Sequence changes in a minibinder against an Elioraea DUF3574 protein

The target was a DUF3574 domain-containing protein from Elioraea.

Target sequence: MRALAVAALLAACATPPSHVQTMLYLGRAIPTGGVVDERAVETFVADTVARHLPAGFTLIAATGGWRDTATGRTITEPTLVLIVLHPAGERGPVEAVAAAWAERFGQQAVLRVELPVSDLRF

Starting minibinder sequence: GKWYLYKLTLDFSDPDNKKVRVEKVREVKKKGKKLTKEELKQFAQAIKQQAIAALKAFPGATIVVDNPPLEESKITEFVKLLKEN

All structures and outcomes described here were predicted by computation, and none was measured in the laboratory.

1. Q45V with A46L reduced predicted binding, so the starting design remained the incumbent. In the binder's first helix, Gln45 had hydrogen-bonded to target Thr69, which the nonpolar valine only grazed. Leu46 lay against target Trp66 as alanine had, while binder Gln49 stopped packing against target Arg67. The larger residue apparently gained too little to offset these losses.

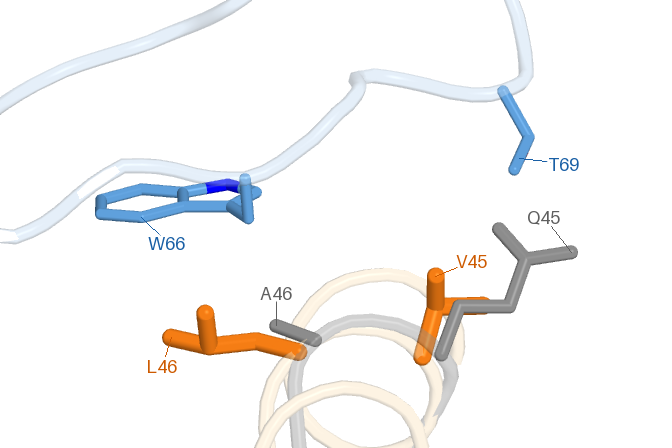
A46L and Q45V near target Trp66 and Thr69, with old side chains gray, new ones orange and target residues blue. These views use one predicted model apiece and draw its polar contacts as dashes; the description keeps to bonds found in a majority of the models.

2. F58N was computed to be favorable and was carried forward. In this binder loop, phenylalanine had rested on target Met23 and Leu115, whereas asparagine rested on Val113 and Leu115. A compact side chain may have fitted this spot better, despite its hydrophobic neighbors.

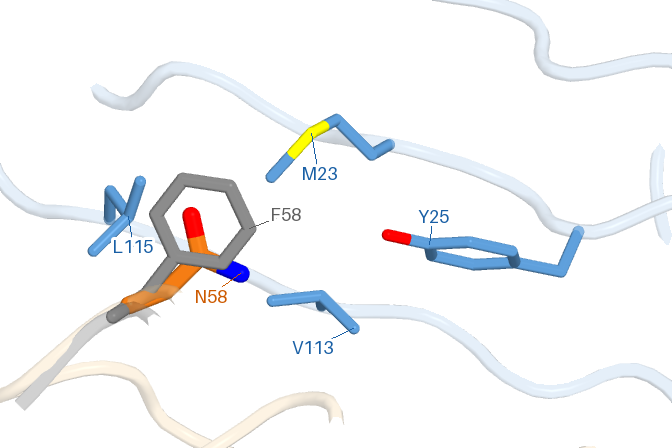
F58N beside target Met23, Tyr25, Val113 and Leu115.

3. Combining A51L and A61H greatly reduced predicted binding, and the variant was discarded. Binder Ala51, in the helix, had brushed target Leu111, and Ala61, in the loop, had sat against target Leu115. The variant could not be placed reliably on the target. Crowding was a plausible cause, but could not be traced to either change.

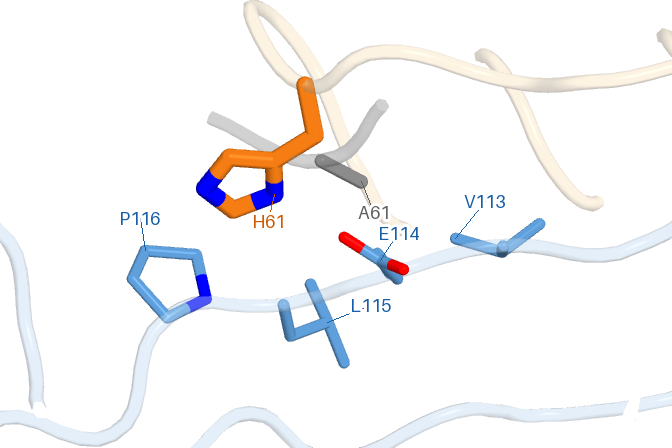
A61H near target Val113, Glu114, Leu115 and Pro116.

4. V64Y with D66A was computed to be unfavorable, leaving the incumbent in place. Both positions, in the binder's third strand, kept their backbone hydrogen bonds to target Arg112 and Val110, and Tyr64 also reached target Glu114. Ala66, however, lacked the aspartate's salt bridge to target Arg112 and its contact with Ala98, which probably mattered more than the added aromatic packing.

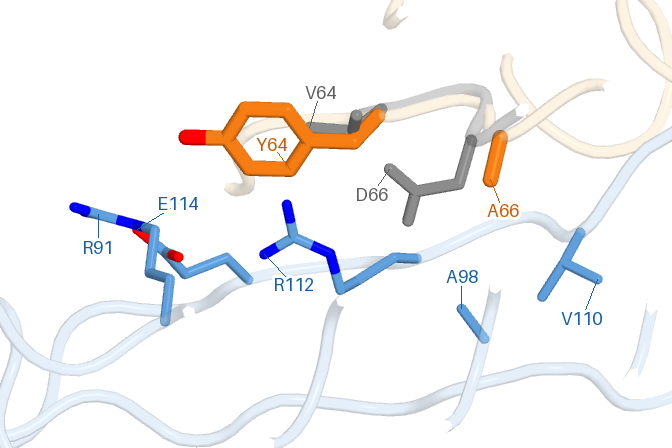
V64Y and D66A with target Ala98, Val110, Arg112 and Glu114.

5. F43M alone reduced predicted binding and was not kept. From the binder helix, phenylalanine had covered target Gln108 and Ala109, while methionine packed only against Gln108. The broad, rigid ring presumably filled this site better than a flexible chain.

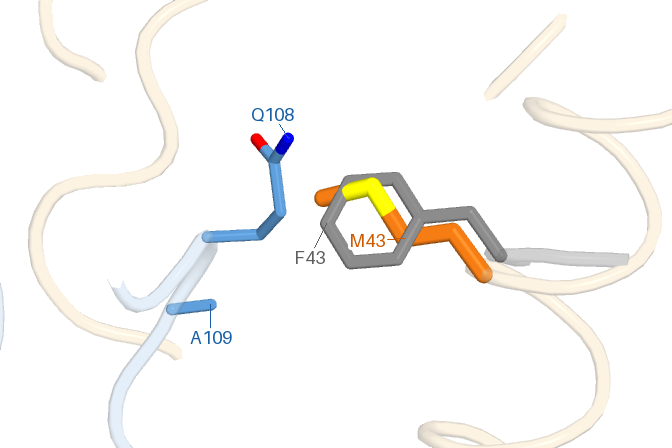
F43M beside target Gln108 and Ala109.

6. With T62K, V64Y and V65P, predicted binding was sharply reduced, and the incumbent stood. Binder Thr62 and Val64 had made backbone hydrogen bonds to target Glu114 and Arg112, and Val65 had skimmed target Ala109 through Leu111. No dependable complex emerged for the variant. Proline, which lacks an amide hydrogen and constrains the backbone, may have disrupted the strand pairing, although it was not tested alone.

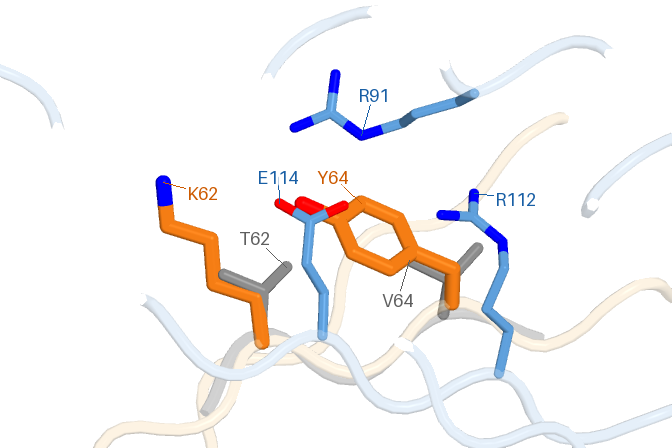
V64Y and T62K near target Arg91, Arg112 and Glu114.

7. The pair I63T and V64E was computed to be highly unfavorable and was dropped. In the third strand, Thr63 kept the isoleucine's contact with target Val113 but lost Leu111. Glu64 gained a salt bridge to target Arg112 but approached the similarly charged Glu95, and binder Pro68 stopped packing against target Ala109. Lost hydrophobic contact and charge repulsion may have outweighed the new ion pair.

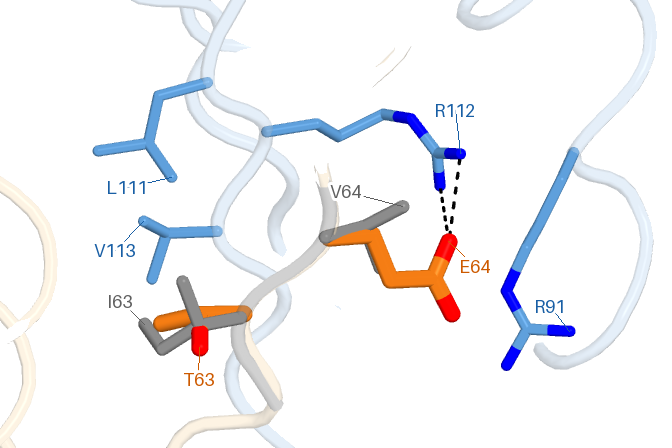
V64E and I63T with target Arg91, Leu111, Arg112 and Val113.

8. A54S, N58D and A61L together strongly reduced predicted binding, and none was retained. Ser54 lost the alanine's light contact with target Leu111 and Val113, and Asp58 only grazed target Leu115. Leu61 spread from target Leu115 onto Val113, the residues that binder Asn58 had covered. Possibly leucine displaced its neighbor, or this nonpolar patch disfavored a carboxylate.

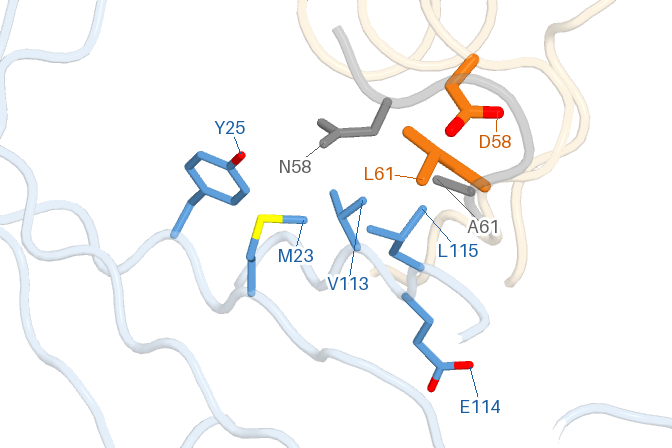
A61L and N58D near target Met23, Tyr25, Val113 and Leu115.

9. For L35H with Q50L, the computed effect was very unfavorable, so the incumbent was kept. Loop position 35 still brushed target Gln108, and Leu50 in the helix, like glutamine, made only light contact around target Trp66 and Leu111. Elsewhere, binder Phe43, Gln49 and Ala61 lost packing against target Ala109, Trp66 and Leu115, respectively, suggesting a broader shift in fit.

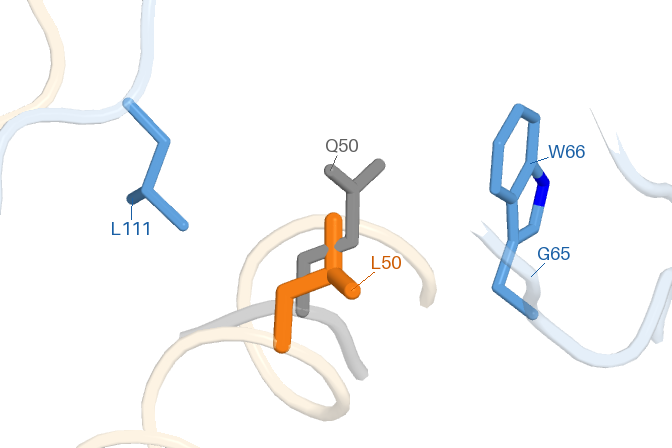
Q50L beside target Gly65, Trp66 and Leu111.

10. L5R with Q50K improved predicted binding, giving a new incumbent. Lys50 packed more closely than glutamine against target Trp66 and formed a salt bridge with Glu77. In the first strand, Arg5 just reached target Ala102, Glu103 and Gln107, where leucine had made no consistent contact, and binder Arg26 gained a salt bridge to target Glu103. Long, positive side chains seemed to suit these acidic surroundings, though their contributions could not be separated.

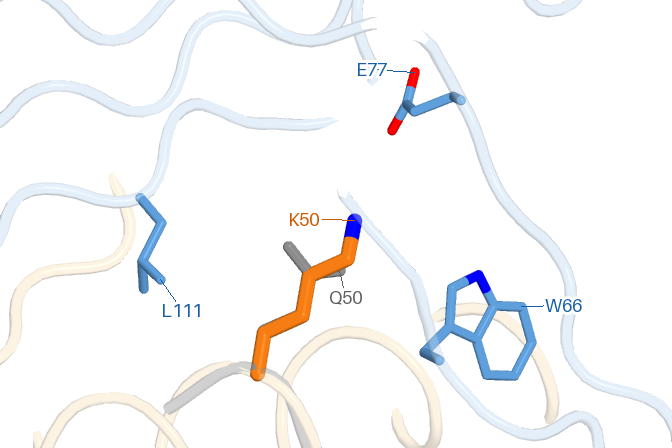
Q50K with target Trp66, Glu77 and Leu111.

11. When Q45S and N58L were introduced, predicted binding was reduced, and both were set aside. Ser45 lost the glutamine's slight contact with target Trp66. Leu58 exchanged target Val113 for Met23 while keeping Leu115, as the original phenylalanine had done. This resemblance suggested that a larger hydrophobic residue seated the loop less well.

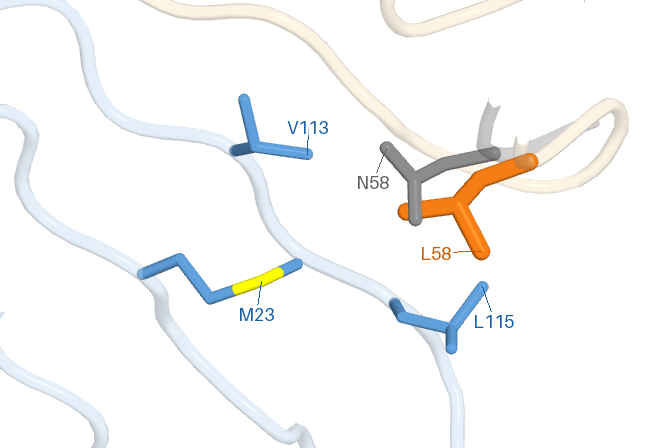
N58L beside target Met23, Val113 and Leu115.

12. The variant carrying R5K, Q49Y and N67D was computed to be unfavorable and was not adopted. Binder Gln49 had packed against target Trp66 and Arg67 and hydrogen-bonded to the latter's backbone, whereas tyrosine lay on Thr69 instead. Lys5 brushed only target Glu103, Asp67 loosened the contact with target Ala99, and binder Arg26 lost its salt bridge. Any of these losses could have contributed.

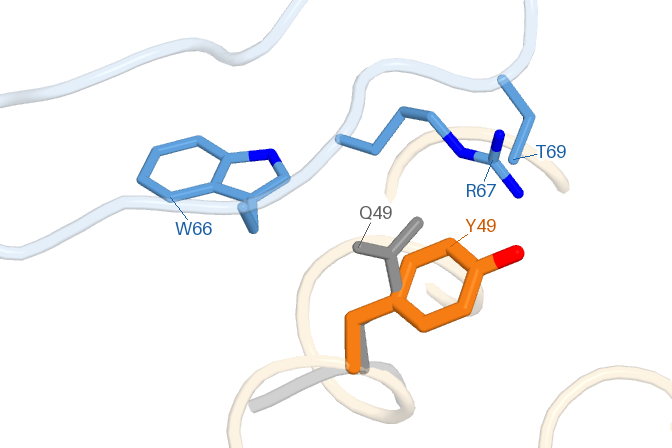
Q49Y near target Trp66, Arg67 and Thr69.

13. K7E, N58F and I63L caused a large reduction in predicted binding, and the incumbent remained. Binder Lys7, in the first strand, had formed a salt bridge with target Glu95, while Asn58 and Ile63 had both met target Val113. The variant had no reliable bound arrangement. Repulsion from Glu95 was one possible cause, although target Arg112 was also nearby and the other changes may have shared responsibility.

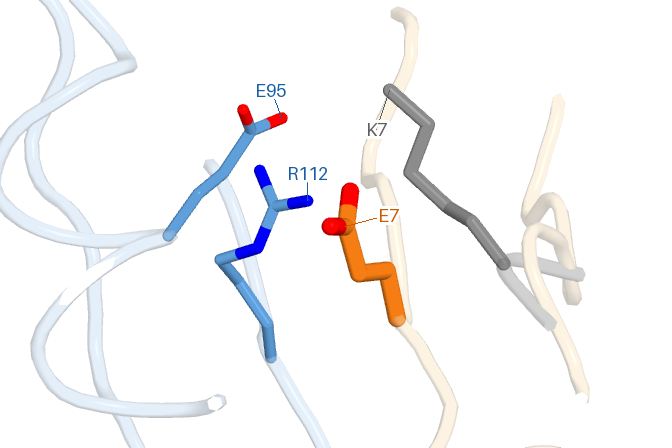
K7E near target Glu95 and Arg112, with the variant superimposed on the earlier design's pose.

14. A54K with P69L was computed to be favorable, and this variant became the incumbent. Where alanine had scarcely reached from the helix, Lys54 packed against target Tyr25, Leu111 and Val113, probably through its long hydrocarbon segment. Leu69, in the third strand, touched target Gln108 more lightly than proline, and binder Gln42, Ala46 and Gln49 lost some contact with target Trp66 through Asp68. The new packing may have compensated, but neither change was isolated.

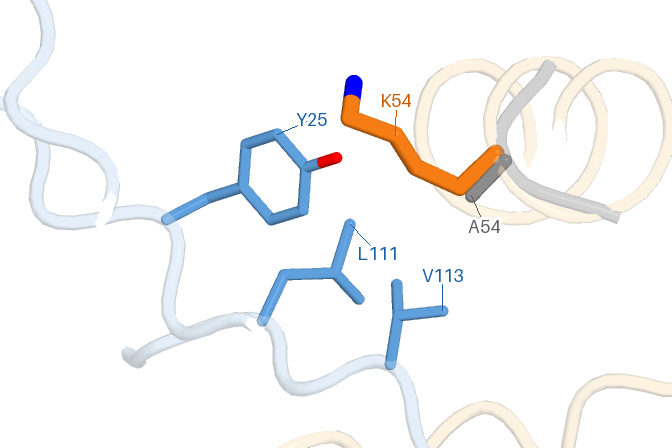
A54K with target Tyr25, Leu111 and Val113.

15. T9V, N67A and P68V jointly improved predicted binding and were carried forward. Position 9 had no stable target contact before or after, and Ala67 and Val68 touched target Ala99 and Ala109 more lightly than their predecessors. However, binder Leu69 gained a backbone hydrogen bond with target Gln108, and binder Arg5 bonded to the backbone of target Gln107. The benefit plausibly came from longer strand pairing, perhaps permitted by removing the proline.

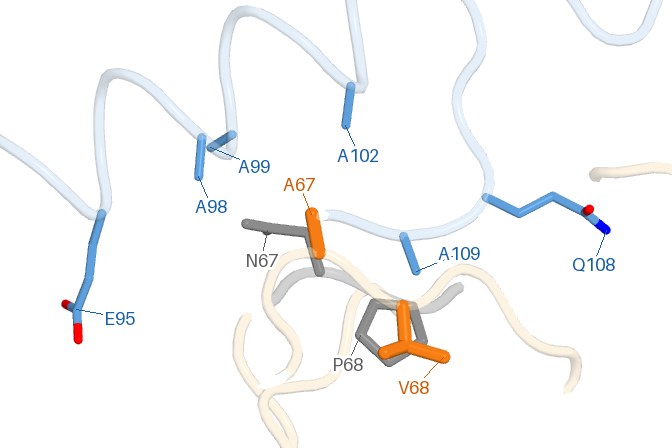
N67A and P68V near target Ala98, Ala99, Ala102, Gln108 and Ala109.

16. The reversions K50Q and L69P reduced predicted binding and were rejected. Gln50 packed against target Trp66 just as lysine did. Pro69 lay against target Gln108 but lost the backbone hydrogen bond, and binder Arg5 lost its bond to target Gln107. Proline's inability to donate a backbone hydrogen bond offered a likely explanation, though the lost charge at position 50 could also have mattered.

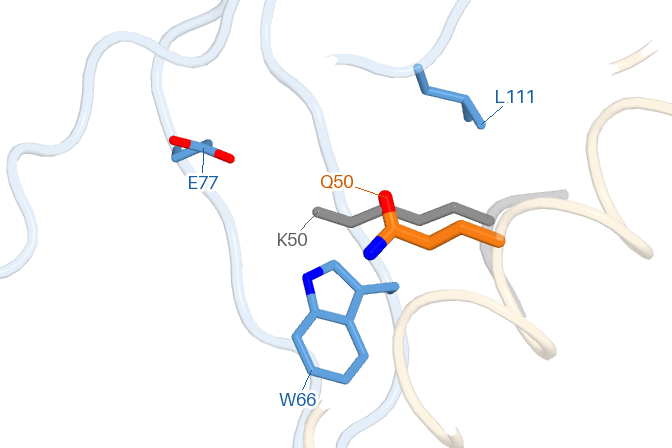
K50Q beside target Trp66, Glu77 and Leu111.

17. L35H alone left predicted binding essentially unchanged, so the incumbent was retained. Histidine hydrogen-bonded to target Gln108, which leucine had only brushed, and binder Arg26 gained packing against target Glu103, yet these contacts brought no evident benefit. This pointed to Q50L as the likelier liability in variant 9, although the surrounding sequence differed.

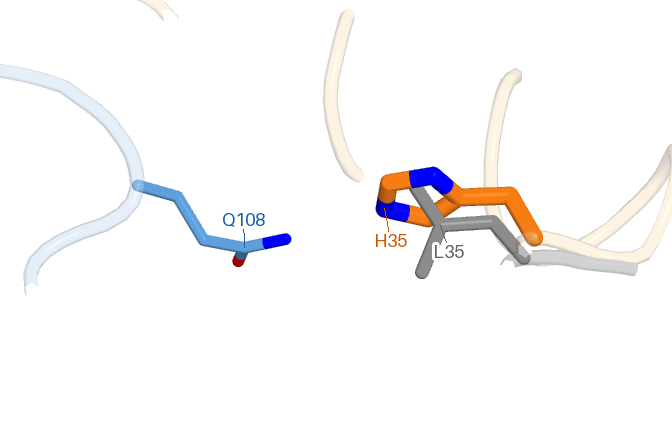
L35H next to target Gln108.

The best design overall was variant 15, which carried L5R, T9V, Q50K, A54K, F58N, N67A, P68V and P69L. Its predicted binding was greatly improved over the start, and its interface was modelled with confidence.

Final sequence: GKWYRYKLVLDFSDPDNKKVRVEKVREVKKKGKKLTKEELKQFAQAIKQKAIAKLKANPGATIVVDAVLLEESKITEFVKLLKEN

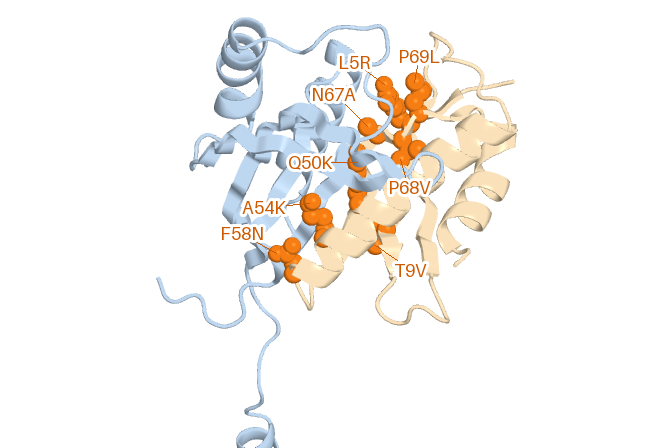
The final complex, with the target pale blue, the binder pale orange and side chains that differ from the start as orange spheres.

The predictions favored a binder whose third strand paired with the target, through backbone hydrogen bonds from Thr62, Val64, Asp66 and Leu69 to target Glu114, Arg112, Val110 and Gln108. Along that strand, the preferred designs kept branched hydrophobic residues at 63 and 64 and an aspartate at 66 facing target Arg112. In the helix, they had an aromatic ring at 43 over target Gln108 and Ala109, and long lysines at 50 and 54 against target Trp66 and the patch around Val113. The loop fared best with compact Asn58 and Ala61. Basic binder residues completed the interface, with Lys7 and Arg26 meeting target Glu95 and Glu103, and Arg5 reaching the target backbone.

The predictions disfavored proline in the pairing strand, methionine at 43, bulky residues at 58 or 61, and new acidic side chains near target Glu95. Most of these preferences were inferred from combined changes, and the most direct evidence was for asparagine over phenylalanine at 58 and phenylalanine over methionine at 43.